The target is a Tox-ART-HYD1 domain-containing protein.

Target sequence: MIVYHYTSEKAYNQIMRTREFYPSFFSTALDAAYGEGWYFTDLPPSSSDKELYQLWGQPVPERVKRYLMFDIDESLLQNTRTHVYRLPLETIEGRILKLNLRYTLQRRIVIRFIEGGER

Starting minibinder sequence: MTLKERAEELLDRIAEATTEAERDRYAAQLFELVPKLSVSEQIDLAAQIEGGDPETQRRYVEAGRRYLARQ

The predicted pose of the binder on its target:
């Protein structure tokens, strides 16, 4: 499925420079039981700021300016709440999601980075 | 000192530590402190970590992985 990670300008530039996407070891208090891993939404960049702010339960203008777009097999994602998906930390050997790799399972691509962008 | 300021200090300790044992000790304190922060404070802290320098992020991830393996 197509999913997005929204982030700040600073974090975006760093991730795109290094091609390394580090996991989160905690989420918002709303997702505390599933803190470790990479978090995504199915809400596309055409979504309003108001829609994106619901992901954090408050306005976060500095965190919705840039996005990383991925195609990830739904079977790897945990739906933690409406529009929020977690890729568990253990899914990636080495615990760093590398943007330049296509991850495979049984000879099928199950994770790939598509593009970064600005809203 | 607020709990958020203490969490930020623990991040600095993780970045500055010269041994894995020292980093692991600070990481454990940080992970036990985070659930005590407000939602807004957790969001701010996560943004600080994600925007942090790559070496600091790598050290944080490695220490966090070891912490979770012991839980």
């Amino acid at each position: 499925m197509i999913v997005y990670h929204y982030t700040s300008e600073k974090a975006y530039n760093q991730i795109m420079r290094t091609r390394e996407f580090y996991p989160s070891f905690f989420s918002t208090a709303l997702d505390a039981a599933y803190g470790e891993g990479w978090y995504f939404t199915d809400l596309p960049p055409s979504s309003s700021d108001k829609e994106l702010y619901q992901l954090w339960g408050q306005p976060v203008p500095e965190r919705v300016k840039r996005y990383l777009m991925f195609d990830i097999d739904e079977s790897l994602l945990q739906n933690t709440r409406t529009h929020v998906y977690r890729l568990p930390l253990e899914t990636i050997e080495g615990r760093i999601l590398k943007l330049n790799l296509r991850y495979t399972l049984q000879r099928r691509i199950v994770i790939r980075f598509i593009e970064g962008g600005e809203r | 000192m607020t709990l958020k300021e203490r969490a930020e200090e623990l991040l600095d300790r993780i970045a500055e530590a010269t041994t894995e044992a020292e980093r692991d000790r600070y990481a454990a304190q940080l992970f036990e402190l985070v659930p005590k922060l407000s939602v807004s404070e957790q969001i701010d802290l996560a943004a600080q970590i994600e925007g942090g320098d790559p070496e600091t992020q790598r050290r944080y991830v490695e220490a966090g992985r070891r912490y979770l393996a012991r839980q």

The structures and binding outcomes described here were all computed, with no affinity measurements behind them.

## Round 1: Thr18Ser

The binder's Thr18 lay in a loop, without lasting contact with the target. With Thr18Ser, predicted affinity stayed about level. Serine made no steady contact either, and the starting design remained the baseline.

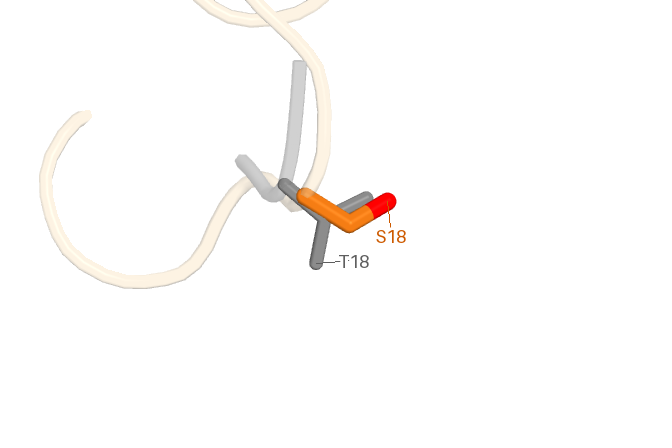
Thr18Ser, with the old side chain gray and the new one orange; target residues, blue in these close-ups, are too distant to appear. Here and below, any dashes link polar atoms that lie close in one sampled model; the text follows the consensus of the predictions, so the two can differ.

## Round 2: Gln42Arg

Gln42, in binder helix 3, only grazed the target loop from Phe26 to Ala29. Predicted affinity rose with Gln42Arg, which entered the baseline.

The arginine lay against target Phe26 and hydrogen-bonded to the backbone of Ser27. Its long chain and charged tip probably suited a loop offering both an aromatic ring and backbone oxygens. Elsewhere, binder Val39 reached target Leu30 and binder Gly51 bonded to target Gln14, while binder Pro54 eased away from Gln14.

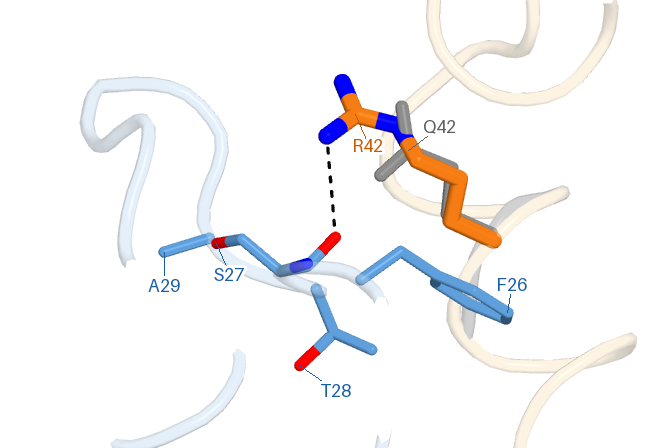
Gln42Arg beside target Phe26, Ser27, Thr28 and Ala29.

## Round 3: Pro54Asp

Pro54 began binder helix 4, lightly brushing target Gln14, Arg17, Thr18 and Tyr22. Pro54Asp brought a steep fall in predicted affinity and was dropped. The variant could not be placed reliably on the target. Proline's rigid ring may have mattered more for setting the start of the helix than for its contacts.

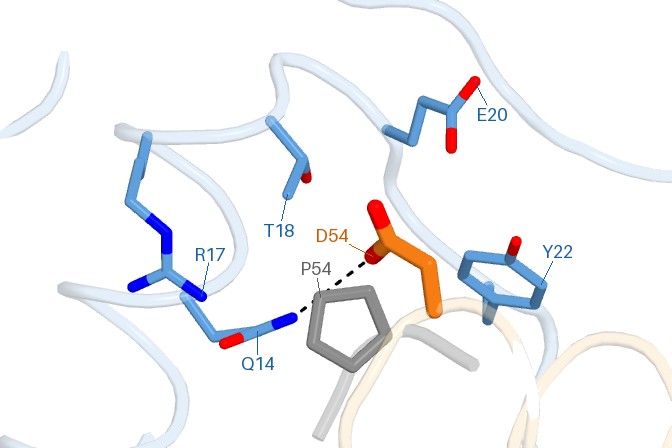
Pro54Asp near target Gln14, Arg17, Thr18, Glu20 and Tyr22.

## Round 4: Ile43Thr + Leu45Trp + Leu68Phe

In binder helix 3, Ile43 rested against target Thr28, Trp56 and Gln58, with a backbone hydrogen bond to Arg63, and Leu45 met target Phe26. Leu68, in helix 4, touched target Phe25 and Glu36.

Predicted affinity fell sharply, and the baseline stood. No dependable binding arrangement emerged. Lost nonpolar surface at 43 or crowding by the new rings could be responsible, but the effects could not be separated.

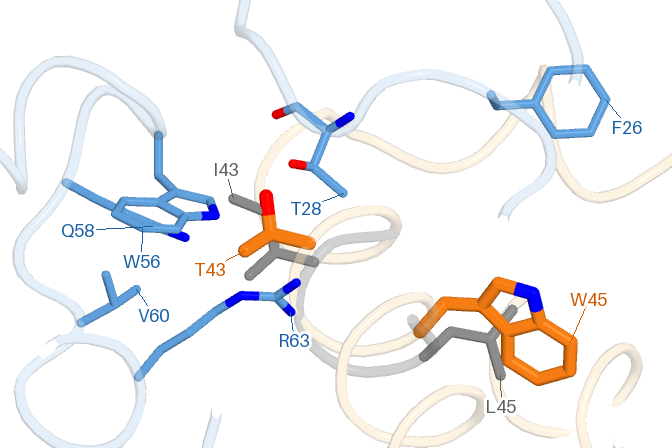
Ile43Thr and Leu45Trp with target Phe26, Thr28, Trp56, Gln58 and Arg63.

## Round 5: Gly51Phe

At the end of binder helix 3, Gly51 made backbone hydrogen bonds to target Lys10 and Gln14. Gly51Phe sent predicted affinity far down and was discarded. The model found no convincing complex, plausibly because such a close backbone approach to the target helix left no room for a ring.

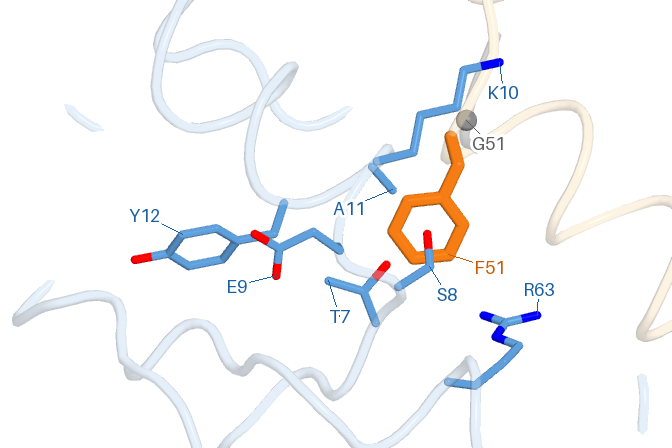
Gly51Phe laid onto the earlier design's pose, beside target Thr7 through Tyr12 and Arg63.

## Round 6: Pro54Tyr

Pro54Tyr put an aromatic side chain where the binder's proline skimmed target Gln14, Arg17, Thr18 and Tyr22. The fall in predicted affinity was large, so proline stayed. Again the binder's placement was uncertain. The same result from two such different residues pointed to the loss of proline itself.

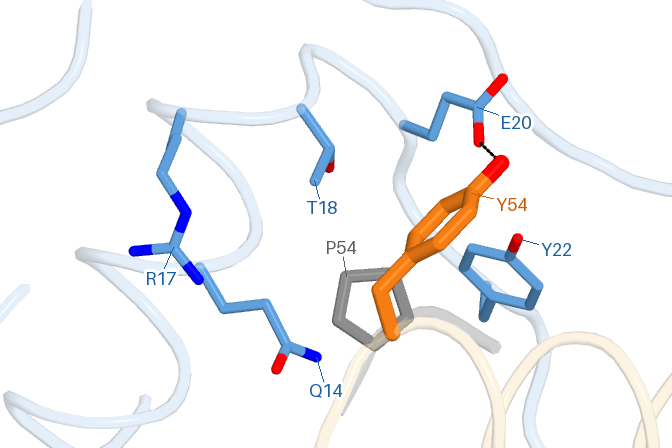
Pro54Tyr near target Gln14, Arg17, Thr18, Glu20 and Tyr22.

## Round 7: Val61Thr

Val61, in binder helix 4, sat against target Tyr22, Pro23 and Phe25. Val61Thr raised predicted affinity and joined Arg42 in the baseline. Threonine, similar in shape but more polar, touched the same residues, so the contacts did not explain the gain.

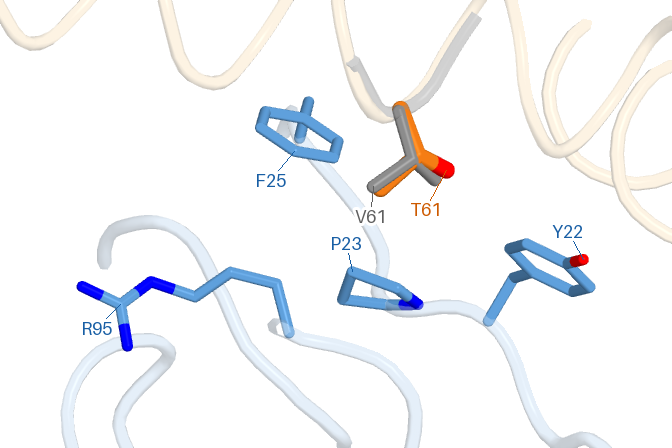
Val61Thr with target Tyr22, Pro23, Phe25 and Arg95.

## Round 8: Phe31Tyr

The ring of Phe31, in binder helix 2, leaned on target Phe25. With Phe31Tyr, predicted affinity dropped a long way, and the replacement was set aside. Tyrosine kept the ring contact but showed no hydrogen bond to the target. An unpartnered hydroxyl at an interface can be costly, which may have been the case here.

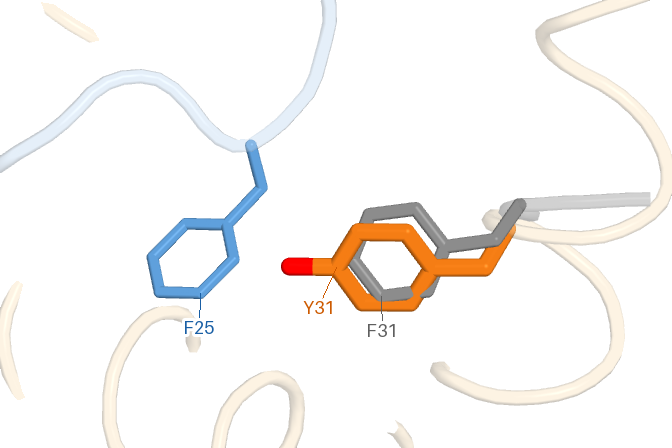
Phe31Tyr against target Phe25.

## Round 9: Leu11Ile

Leu11, in binder helix 1, had no regular contact with the target. Leu11Ile lowered predicted affinity greatly and was not kept. Isoleucine also stayed clear of the target, suggesting an indirect cause, such as its branched shape fitting the helical bundle less well.

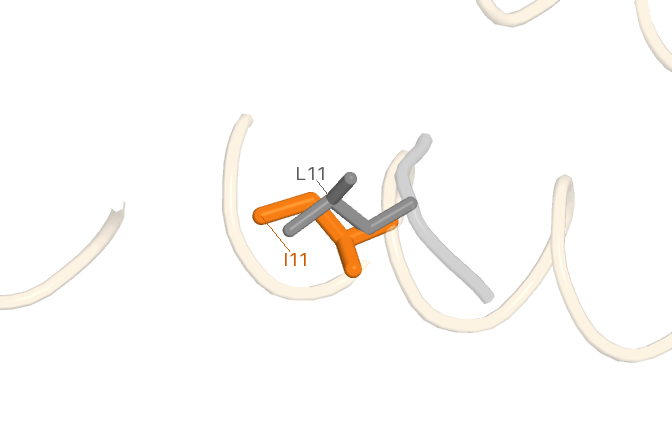
Leu11Ile, with no target residue close enough to be drawn.

## Round 10: Gly52Ser

Gly52, in the binder loop between helices 3 and 4, just reached target Gln14. Predicted affinity fell heavily with Gly52Ser, leaving the baseline unchanged.

Serine was equally marginal at Gln14, but distant contacts shifted. Binder Leu30 gained target Phe26, while binder Ile43, Ala46 and Arg58 lost target Thr28, Phe26 and Tyr22, respectively. The turn may have needed glycine's backbone freedom to position the helices.

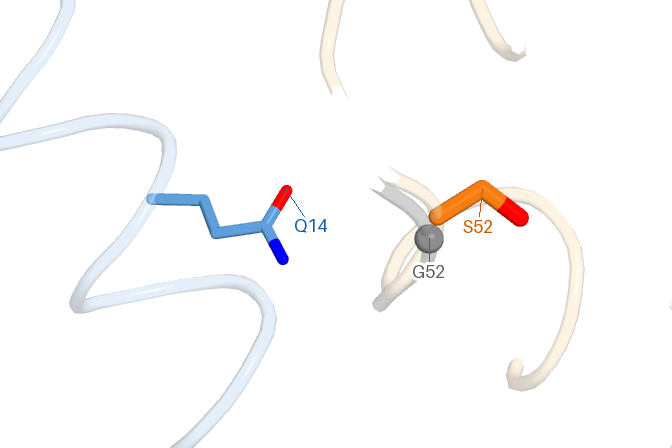
Gly52Ser next to target Gln14.

## Round 11: Phe31Tyr + Val34Lys + Val39Asn

In binder helix 2, Phe31 touched target Phe25 and Val34 touched target Phe26. Val39, in helix 3, lay against target Ala29. Together the replacements lifted predicted affinity, and all three entered the baseline.

Tyr31 kept Phe25 and now hydrogen-bonded to target Glu36. Lys34 formed a salt bridge with that glutamate, lay along both target phenylalanines and bonded to the Phe25 backbone. Asn39 stayed against Ala29 and hydrogen-bonded to target Gln58 and the backbones of Ala29 and Trp56. Nonpolar contacts also shifted: binder Leu30 and Leu37 gained target Phe25 and Phe26, respectively, while binder Thr61 and Ala46 lost them.

The new polar groups all had partners, which probably offset the cost of shedding water. Tyr31 had fared badly alone, so its value seemed to depend on its neighbors, but no single replacement could be credited.

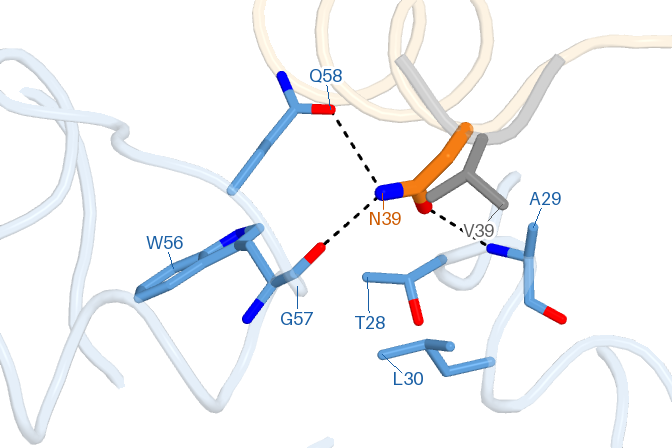
Val39Asn among target Thr28, Ala29, Leu30, Trp56, Gly57 and Gln58.

## Round 12: Ile43Val + Leu45Val + Pro54Phe

Binder Ile43 now contacted target Trp56, Gln58 and Val60, with its backbone bonded to Arg63. Binder Leu45 met target Phe26, and binder Pro54 rested on target Gln14. This combination cut predicted affinity severely and was rejected.

Val43 lost Val60 and the Arg63 bond, Val45 retained Phe26, and Phe54 lay against target Glu20 and Tyr22 instead of Gln14. Binder Leu30 and Lys34 also lost their packing against target Phe25. Shorter side chains may have filled the interface less well, though removing proline could have been enough.

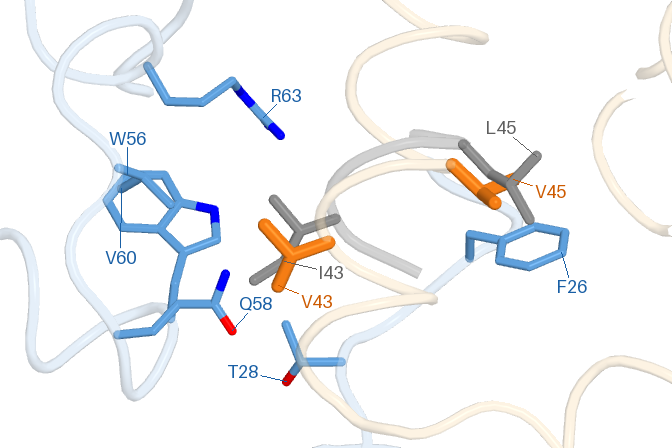
Ile43Val and Leu45Val with target Phe26, Thr28, Trp56, Gln58, Val60 and Arg63.

## Round 13: Leu11Ile

In the current baseline, binder Leu11 made glancing contact with target Phe26. Predicted affinity fell with Leu11Ile, less steeply than before, and leucine was retained. Isoleucine and binder Leu30 both settled against Phe26, and binder Thr61 gained target Tyr22. A poorer fit within the bundle may have outweighed these added contacts.

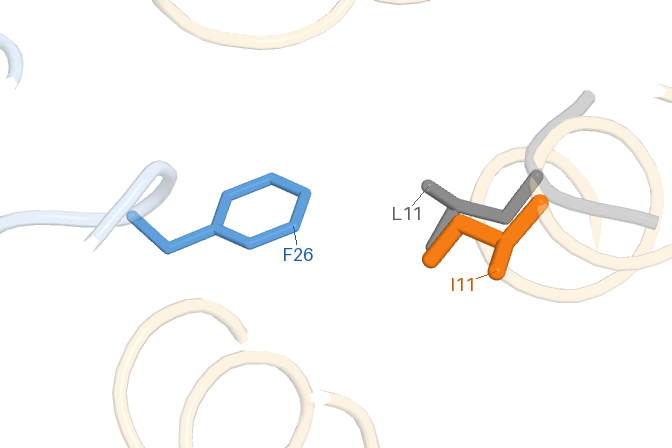
Leu11Ile beside target Phe26.

## Round 14: Gln57Glu

Gln57, in binder helix 4, lay against target Tyr22. Gln57Glu produced a large drop in predicted affinity and was abandoned. No trustworthy pose was obtained. Since the two side chains are nearly the same shape, the likely cause was a negative charge, or a lost hydrogen-bond donor, beside the aromatic ring.

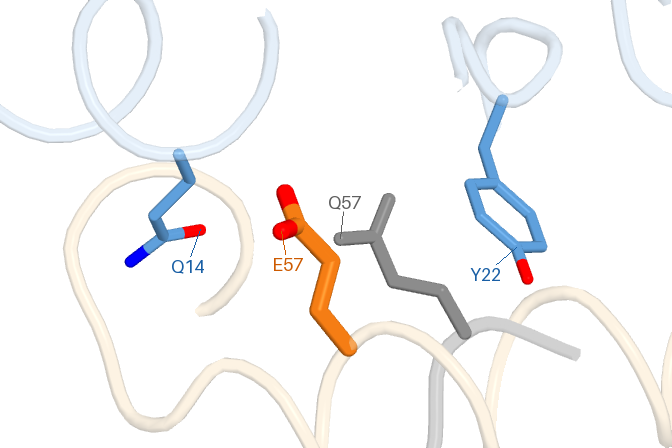
Gln57Glu near target Gln14 and Tyr22.

## Round 15: Asp53Met

Asp53, in the binder loop before helix 4, had only slight contact with target Gln14. Predicted affinity declined with Asp53Met, so the baseline held. Methionine touched Gln14 just as faintly. Aspartate often caps the start of a helix, and that support may have been lost.

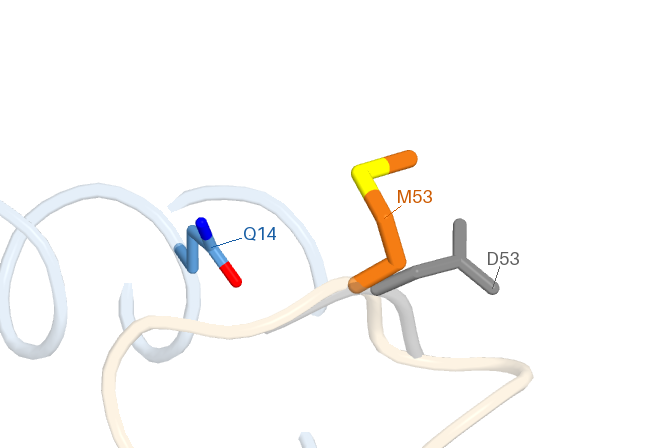
Asp53Met near target Gln14.

## Round 16: Glu8Gln

Glu8, in binder helix 1, made no sustained contact with the target. Glu8Gln left predicted affinity essentially unchanged and was not carried forward. Glutamine likewise stayed off the interface, and the loss of binder Ile43's contact with target Val60 had little apparent effect.

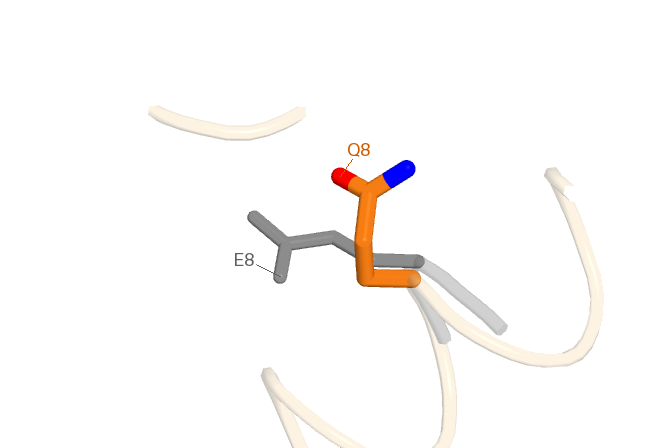
Glu8Gln, with no target residue near enough to be drawn.

## Round 17: Leu37Lys + Leu45Glu + Glu62Ile

Binder Leu37, in the loop before helix 3, and Leu45, within that helix, both pressed against target Phe26. Glu62, in helix 4, had no consistent target contact. Predicted affinity plunged, and none of the replacements was kept. The complex could not be modelled with confidence. Putting charges in place of the leucines around Phe26 was a plausible cause, although Glu62Ile may have contributed.

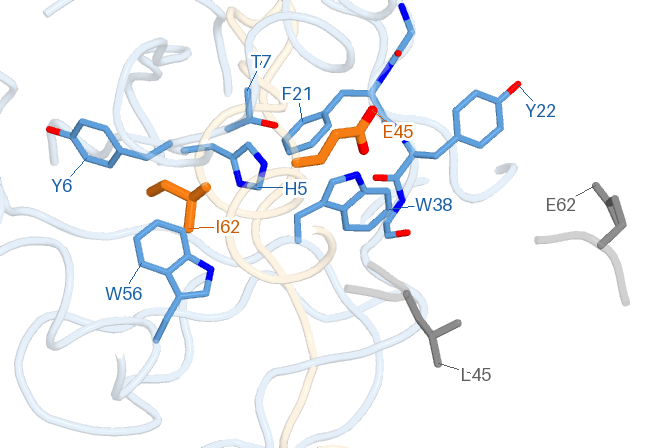
Leu45Glu and Glu62Ile laid onto the earlier design's pose, with target residues including His5, Tyr6, Thr7, Tyr22, Trp38 and Trp56.

## The resulting design

The best design was the baseline from round 11, carrying Phe31Tyr + Val34Lys + Val39Asn + Gln42Arg + Val61Thr. Its predicted affinity was far above the starting design's, and its interface was modelled with confidence.

Final sequence: MTLKERAEELLDRIAEATTEAERDRYAAQLYELKPKLSNSERIDLAAQIEGGDPETQRRYTEAGRRYLARQ

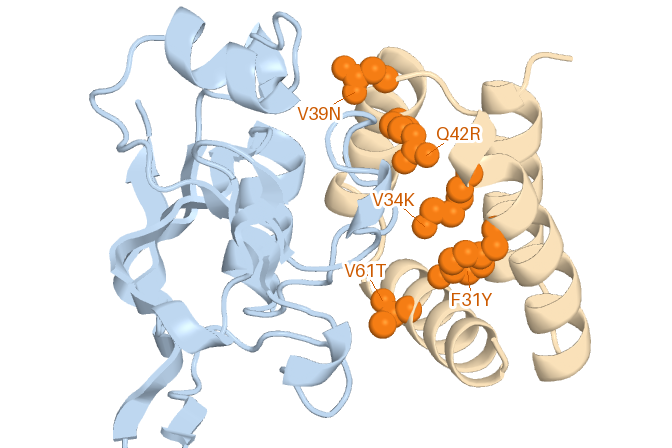
The final complex, with the target pale blue, the binder pale orange and the side chains that differ from the start as orange spheres.

## What the target wants

The predictions favored nonpolar cover for target Phe25 and Phe26, supplied by binder Leu30, Tyr31, Leu37, Leu45, Ile49 and the stem of Lys34, with binder Ile43 against target Trp56 and Val60. Around these, they favored polar side chains with partners: Arg42 at the backbone of target Ser27 and, as a set, Tyr31 and Lys34 at target Glu36 with Asn39 at target Gln58 and nearby backbone.

Along binder helix 4, neutral Gln57 suited target Tyr22 and Thr61 suited target Pro23. Binder Glu50 bonded to target His5, Thr7 and Arg63, and binder Arg58 paired with target Glu20, though neither was tested by replacement.

The predictions disfavored altering the binder's Gly51, Gly52, Asp53 and Pro54 turn, putting isoleucine at 11 or glutamate at 57, and introducing Tyr31 alone. Combinations that shrank Ile43 or replaced Leu45 also fared poorly, while conservative changes at binder positions 8 and 18, off the interface, made little difference.